Target, a heavy metal transporter from Anaerolineae (possibly a single domain of it): MDKKSFQVPNIGCDGCVKTIKNELSALPGVKRVDGEVESKVVTVEWDDPANWDKIVETLREIDYAPAGA

Starting binder, a nanobody (VHH): EVQLVESGGRLVRTGGSLRLSCAASGSTSTFFWEGWFRQAPGKEREVVALIYIRHSSTWHADFVKGRFTISRDNAKNTVYLQMNSLKPEDTAVYYCAAYDRGRRELYWGQGTQVTVSS

Co-folded model of the target and the binder:
């Protein structure tokens, strides 16, 4: 089980967090996705087959790239 | 509407080989990943192998590495699972699944039974 919290600058509302949750939860191996609109922080917990590279790739595809990624 | 139909599951002996097929009806142009999952009686469904369509990359669970291979025939919209060196512990219902990123939908097939005897 791996876990990471990171900022997503493009978060602006609850709809943004919902989109991120839905898309990341569709990756096999992602176990939990939480997001906070005010801080723009997303927390993801995962196991194999998910990995950080696939999480970042998914976030970039939906225009919610992590800060510094 | 997309439908996934598995086929090829049957009874085989330990050490045998089997190829599962999963045919997709409808458009697959926005699929992000396709994969094989399995569920044995009394156990939770577990991921066996994945193929990520955009990169043509694959992933296989450690418990099947060297024995099972996922592949895709793009002309037929069909994904395969080649299963070699089968063991009794591989006995399960095998499900095909696909995530359609364009539609934001996860599709599941009905499952195909694989039984491996001693």
């Amino acid at each position: 089980m791996d876990k990471k919290s990171f900022q997503v600058p493009n978060i602006g509302c609850d709809g943004c967090v919902k989109t991120i949750k839905n898309e990341l939860s569709a990756l096999p191996g992602v176990k939990r996705v939480d997001g906070e609109v005010e801080s723009k922080v997303v927390t993801v917990e995962w196991d194999d087959p998910a990995n950080w590279d696939k999480i970042v790739e998914t976030l970039r595809e939906i225009d919610y790239a992590p800060a510094g990624a | 509407e997309v439908q996934l139909v598995e086929s090829g599951g049957r009874l085989v002996r330990t050490g045998g080989s089997l190829r599962l097929s999963c045919a997709a009806s409808g458009s697959t142009s926005t699929f992000f990943w396709e994969g094989w999952f399995r569920q044995a009686p009394g156990k939770e469904r577990e991921v066996v192998a994945l193929i990520y369509i955009r990169h043509s990359s694959t992933w296989h669970a450690d418990f099947v590495k060297g024995r099972f291979t996922i592949s895709r025939d793009n002309a037929k919209n069909t994904v395969y699972l080649q299963m070699n060196s089968l063991k009794p512990e591989d006995t399960a219902v095998y499900y095909c699944a696909a995530y359609d990123r364009g539609r934001r939908e996860l599709y599941w097939g009905q499952g195909t039974q694989v039984t491996v005897s001693s």

The site on the target combined helical residues (Glu23, Ala26, Lys54, Glu57, Thr58, Glu61, Ile62) with loop residues (Leu27, Pro28, Asp48, Pro49). The helices supplied most of the charge, mainly acidic, while the loops offered a largely nonpolar surface. Numbering ran sequentially along each chain and followed no antibody scheme. All structures and changes in binding were computed, and none was measured. Each mutant was built on and compared with the best design so far, called the baseline.

The first mutant carried L50W in CDR2, where the binder's Leu50 rested against target Pro28 and Pro49. Predicted affinity went down sharply. The mutant could not be placed on the target with confidence, possibly because an indole was too bulky for the space beside the prolines.

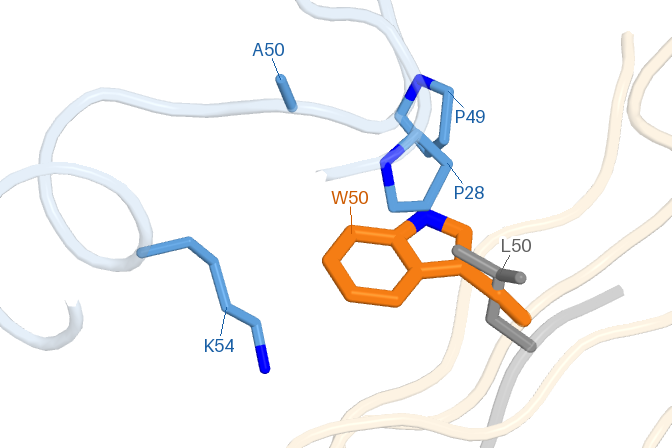
L50W near target Pro28, Pro49, Ala50 and Lys54, with the old side chain in gray, the new one in orange and target residues in blue. The close-ups each come from a single predicted structure, whose polar contacts are dashed; the text counts only contacts that most of the models share.

R101H changed a CDR3 arginine that formed a salt bridge with target Glu23 and a hydrogen bond to Thr58. Modelled binding held about level, and the baseline was kept. His101 lay against target Glu61, and binder Phe32 picked up contact with target Glu57. The added packing may have offset the lost polar bonds.

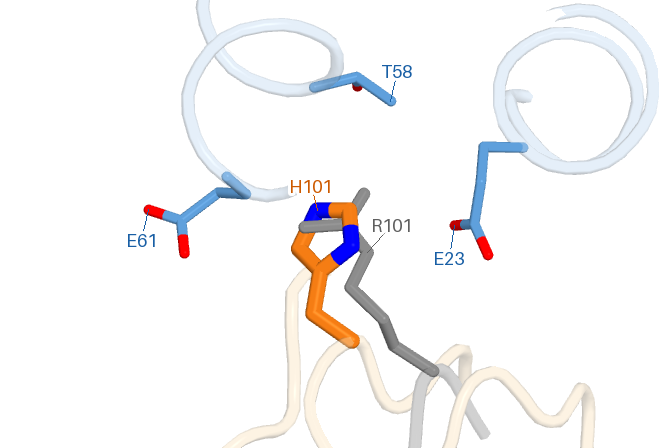
R101H with target Glu23, Thr58 and Glu61.

L50V and Y52A were made together in CDR2, where Leu50 touched the target's Pro28 and Pro49 and Tyr52 leaned on its Lys54. Relative to the baseline, the pair was predicted to strongly disfavor complex formation. No reliable pose emerged. Both edits removed packing surface, but their effects could not be separated.

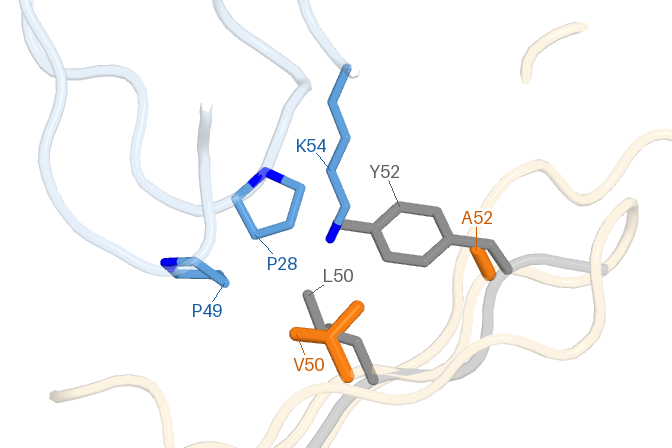
L50V and Y52A with target Pro28, Pro49 and Lys54.

R101S put a short polar side chain in place of the arginine that reached target Glu23 and Thr58. Predicted affinity went down. The docking was uncertain, though serine was probably too small either to keep the arginine's bonds or to replace them with packing.

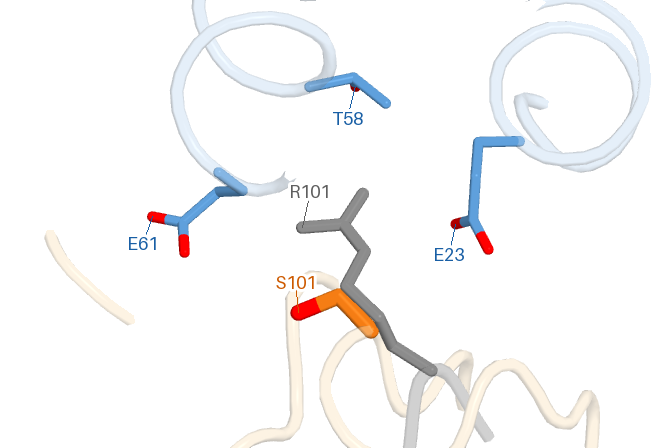
R101S beside target Glu23, Thr58 and Glu61.

W33I altered CDR1, where Trp33 covered target Pro28 and donated a hydrogen bond to the backbone of target Ala26. Computed binding worsened greatly, and the complex had no dependable geometry. Aromatic faces pack well on proline rings, and a branched aliphatic side chain was likely a poor substitute.

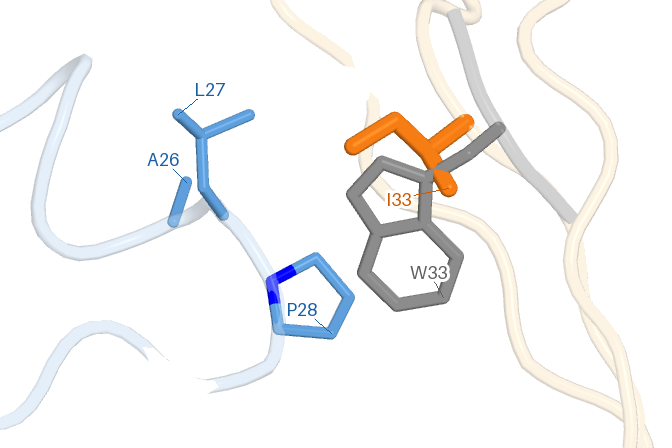
W33I with target Ala26, Leu27 and Pro28.

L50P replaced the binder leucine lying against target Pro28 and Pro49. In the model, it disfavored complex formation relative to the baseline. The binder's position was left unresolved. Proline has less reach than leucine and lacks a backbone NH, so it may have both thinned the contact and disturbed the strand.

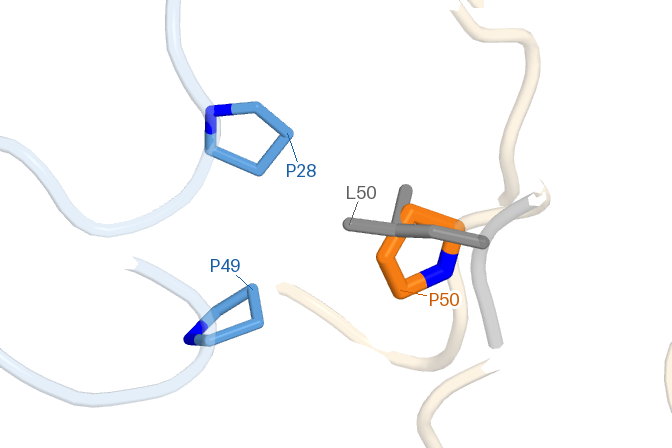
L50P next to target Pro28 and Pro49.

H55Y exchanged a CDR2 histidine that was hydrogen-bonded to target Glu57. Predicted affinity stayed about the same, and the edit was not kept. Tyr55 packed against that glutamate instead, apparently an even trade for the hydrogen bond.

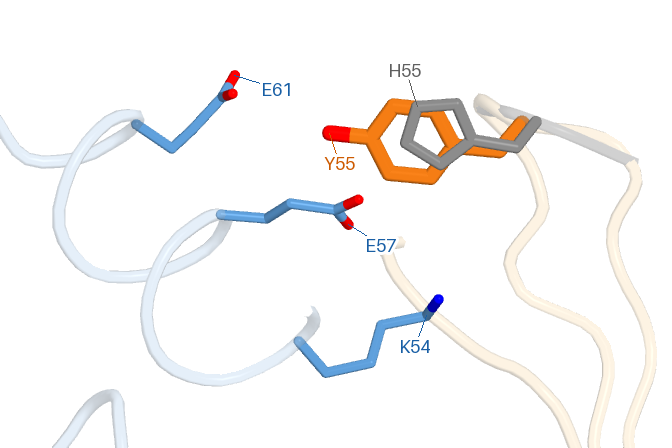
H55Y with target Lys54, Glu57 and Glu61.

W33M substituted a flexible chain for the indole that met target Pro28 and the Ala26 backbone. Modelled binding worsened severely, with no trustworthy pose. Taken with the isoleucine mutant, this suggested that hydrophobicity alone was insufficient and that the broad ring mattered.

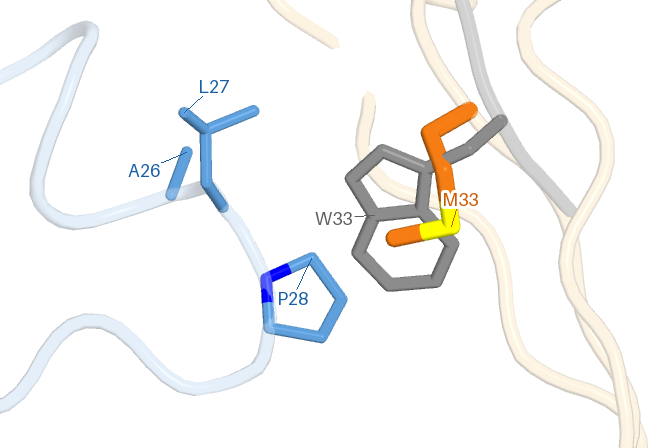
W33M near target Ala26, Leu27 and Pro28.

R101L placed a nonpolar side chain where the binder's arginine bonded to target Glu23 and Thr58. The edit was predicted to favor complex formation, and this mutant became the baseline. Leu101 packed against target Thr58 and Glu61. Binder Phe32 gained contact with target Lys54 and Glu57, and framework Phe37 with target Pro28. Meanwhile, target Glu23 lost its packing with binder Tyr99 and its salt bridge with binder Arg104. Despite the acidic surroundings, covering the carbon portions of the helix side chains seemed to be worth more here than pairing charges.

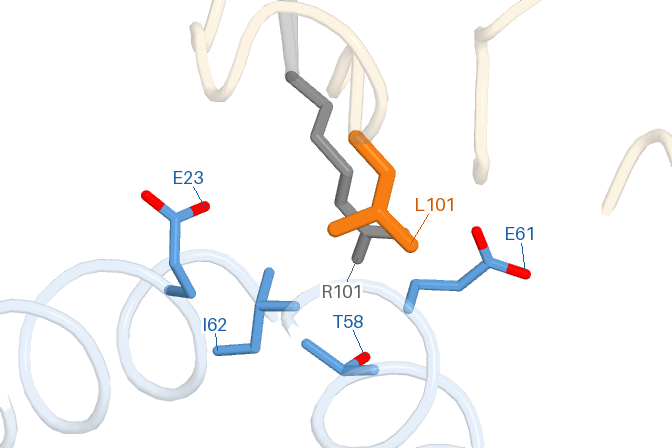
R101L with target Glu23, Thr58, Glu61 and Ile62.

On the Leu101 baseline, W59V shortened a CDR2 tryptophan that lay across target Asp48 and Pro49. Predicted affinity fell steeply. The model settled on no convincing arrangement, and valine probably could not span the loop as the indole had.

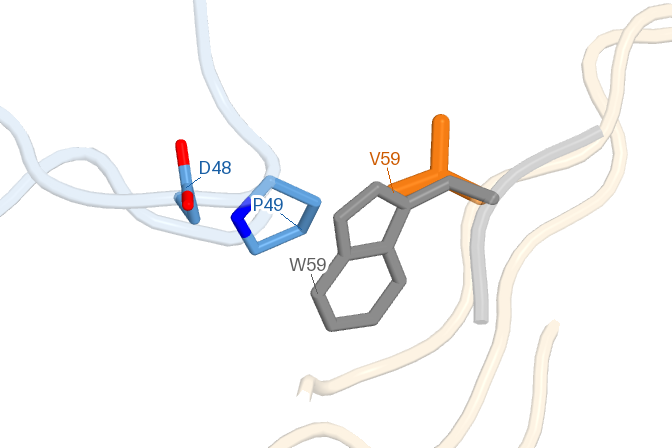
W59V with target Asp48 and Pro49.

W59K put a positive charge in place of the same tryptophan over target Asp48 and Pro49. Computed binding worsened by a wide margin, and the pose was again unreliable. Lysine could in principle have paired with the aspartate, but both substitutions pointed to a need for a flat packing surface.

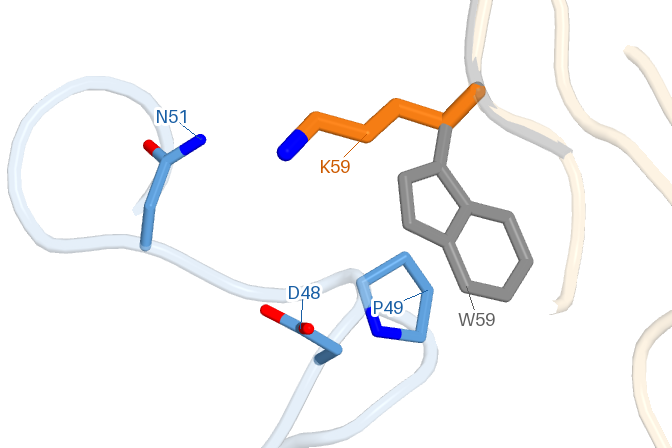
W59K laid onto the earlier design's pose, with target Asp48, Pro49 and Asn51.

H55D and L101F came as a pair. Binder His55 had been packed against target Glu57 and hydrogen-bonded to it, while Leu101 touched target Thr58 and Glu61. Relative to the baseline, the pair favored complex formation in the model, and both edits were carried forward. Asp55 formed a salt bridge with target Lys54, and Phe101 kept the leucine's partners, although binder Trp33 lost its hydrogen bond to target Ala26. The gain could have come from the new charge pair, the larger ring or both.

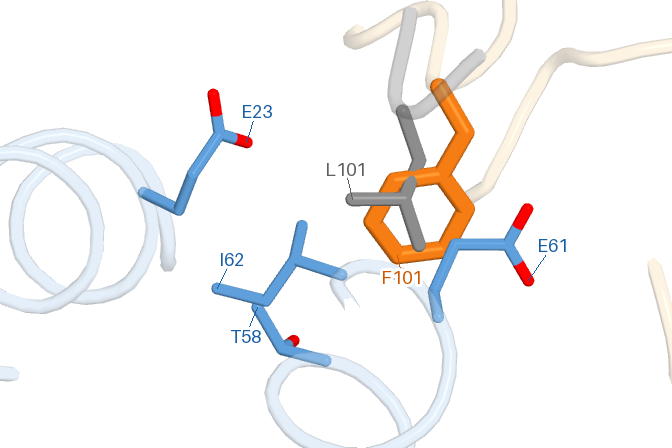
L101F with target Glu23, Thr58, Glu61 and Ile62.

D55T and Y99F changed the aspartate paired with target Lys54 and a CDR3 tyrosine that hydrogen-bonded to target Glu23 and rested on Ala26. Predicted affinity went down heavily, and no contacts could be assigned with confidence. One edit removed a charge and the other a hydroxyl, so at least one of those polar links was probably important.

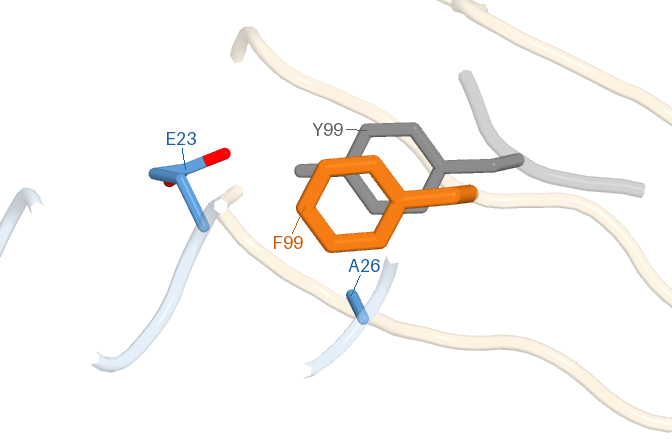
Y99F beside target Glu23 and Ala26.

S57N lengthened a CDR2 serine that only grazed target Lys54. Modelled binding held, and the baseline was unchanged. Asn57 made similarly marginal contact with the lysine, consistent with a rim position that contributed little with either side chain.

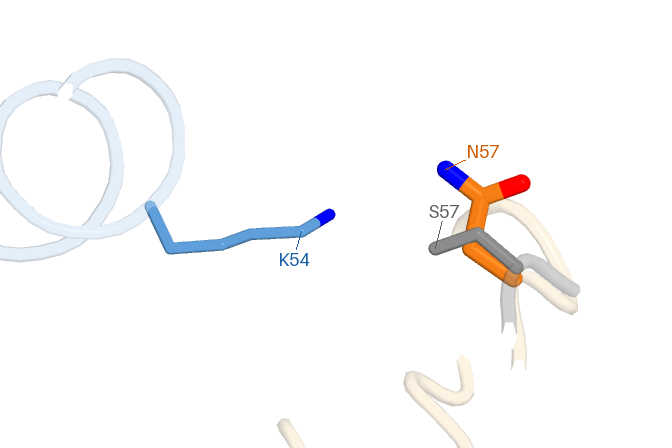
S57N near target Lys54.

Y52W enlarged the CDR2 aromatic that leaned on target Lys54. The edit was computed to favor complex formation, and it joined the baseline. Trp52 kept the lysine contact and also reached target Leu27 and Pro49. The larger ring likely helped by bridging the helix and the nonpolar loop surface.

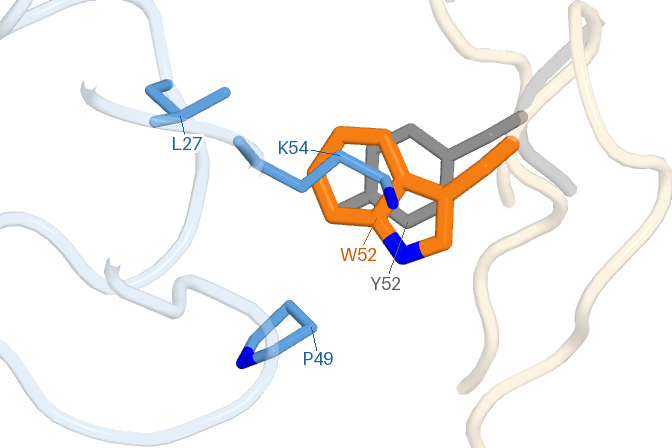
Y52W with target Leu27, Pro49 and Lys54.

F32Y and F101I were combined on the Trp52 baseline. In CDR1, Phe32 had touched target Leu27, Lys54 and Glu57, while Phe101 in CDR3 covered target Thr58 and Glu61. Predicted affinity went down. Tyr32 packed against target Leu27 and Glu57, with hydrogen bonds to the backbone of Lys54 and Thr58 and the side chains of Glu57 and Thr58. Ile101 kept the same partners as phenylalanine. Binder Trp33 regained its bond to target Ala26 and binder Arg104 met target Glu23, but Trp52 came away from target Pro49. The extra hydrogen bonds may not have repaid the cost of burying a hydroxyl, or isoleucine may have fitted less well; neither edit was tested alone.

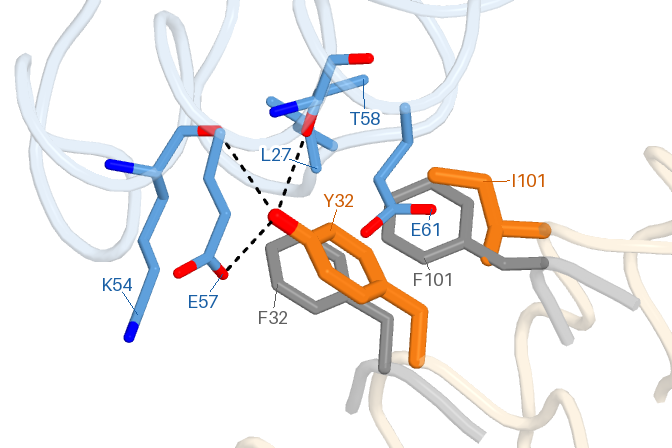
F32Y and F101I with target Leu27, Lys54, Glu57, Thr58 and Glu61.

W52H put a smaller, more polar ring where the binder's tryptophan spanned target Leu27, Pro49 and Lys54. Modelled binding worsened markedly. His52 retained only the lysine, and binder Arg104 lost its contact with target Ile62. Together with the tyrosine comparison, this suggested that reaching the loops was what made tryptophan valuable here.

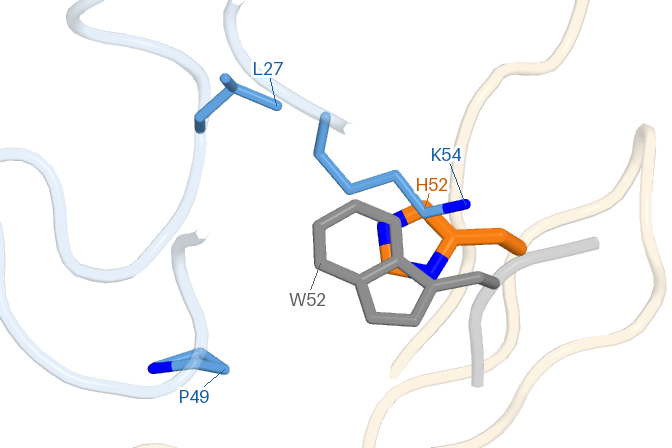
W52H beside target Leu27, Pro49 and Lys54.

F32S removed the CDR1 ring that sat among target Leu27, Lys54 and Glu57. Relative to the baseline, it was predicted to strongly disfavor complex formation. Ser32 merely brushed target Glu61. Packing also disappeared between binder Phe37 and target Pro28, binder Phe101 and target Thr58, and binder Arg104 and target Ile62. Arg104 instead packed and formed a salt bridge with target Glu23, and binder Ser57 hydrogen-bonded to target Lys54. Such scattered changes implied that Phe32 helped seat the whole interface.

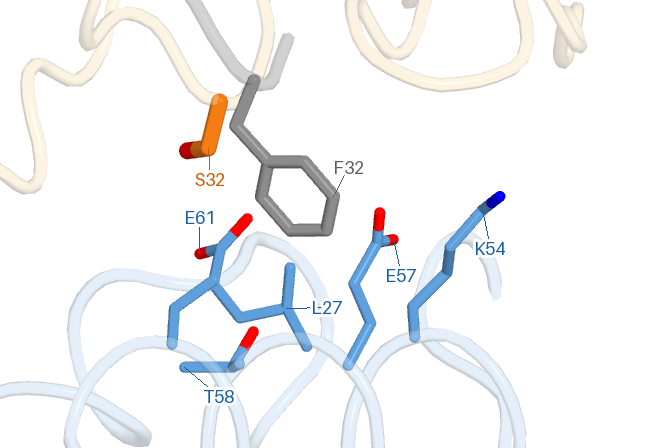
F32S with target Leu27, Lys54, Glu57, Thr58 and Glu61.

F101N swapped the CDR3 ring over target Thr58 and Glu61 for a small amide. Predicted affinity dropped sharply. Asn101 touched only Glu61, framework Val47 lost target Pro49, and binder Arg104 gained packing with target Glu23. As with serine earlier, a short polar side chain seemed unable to cover this stretch of helix.

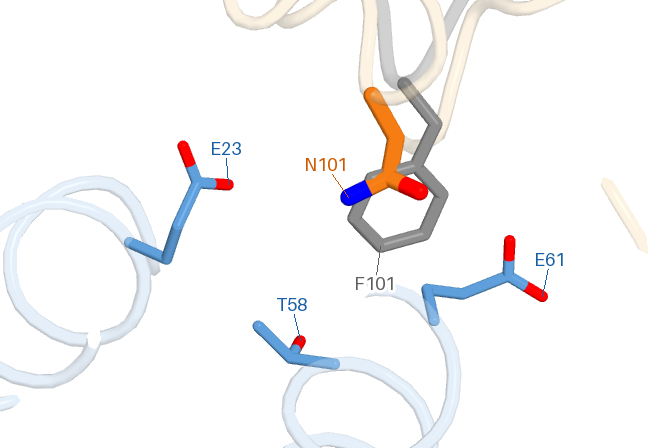
F101N near target Glu23, Thr58 and Glu61.

The best design overall differed from the start by Y52W, H55D and R101F. Its predicted binding was far better than that of the starting nanobody, and its interface was modelled with confidence.

Best design: EVQLVESGGRLVRTGGSLRLSCAASGSTSTFFWEGWFRQAPGKEREVVALIWIRDSSTWHADFVKGRFTISRDNAKNTVYLQMNSLKPEDTAVYYCAAYDFGRRELYWGQGTQVTVSS

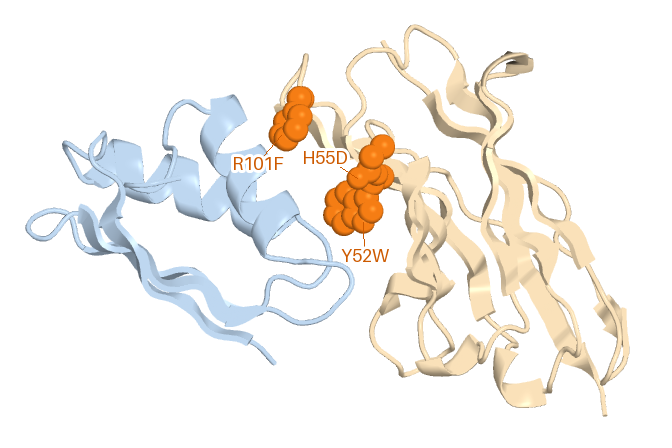
The whole final complex, with the target in pale blue, the binder in pale orange and the side chains changed by Y52W, H55D and R101F as orange spheres.

For this target, the predictions favored broad aromatic and nonpolar packing. Over the loops, that meant binder Trp33 on target Pro28, binder Trp59 on target Asp48 and Pro49, and a medium-sized Leu50 against both prolines, flanked by framework Phe37 and Val47. Binder Phe32 and Trp52 linked target Leu27 to the helix around Lys54. At binder position 101, a sizeable hydrophobic side chain suited target Thr58 and Glu61: leucine outranked arginine, and phenylalanine did better still when accompanied by Asp55.

The favored design also kept polar links from binder Asp55 to target Lys54, binder Tyr99 to target Glu23, and binder Arg54 to target Glu57 and Glu61, although no mutant isolated their contributions. Binder position 57 accepted serine or asparagine. The predictions argued against shrinking the aromatics at binder positions 32, 33, 52 and 59, putting tryptophan or proline at 50, using short polar residues at 101, or removing the Asp55 charge and Tyr99 hydroxyl together. They also gave no reason to trade well-fitted packing for extra hydrogen bonds or salt bridges, even on this acidic surface.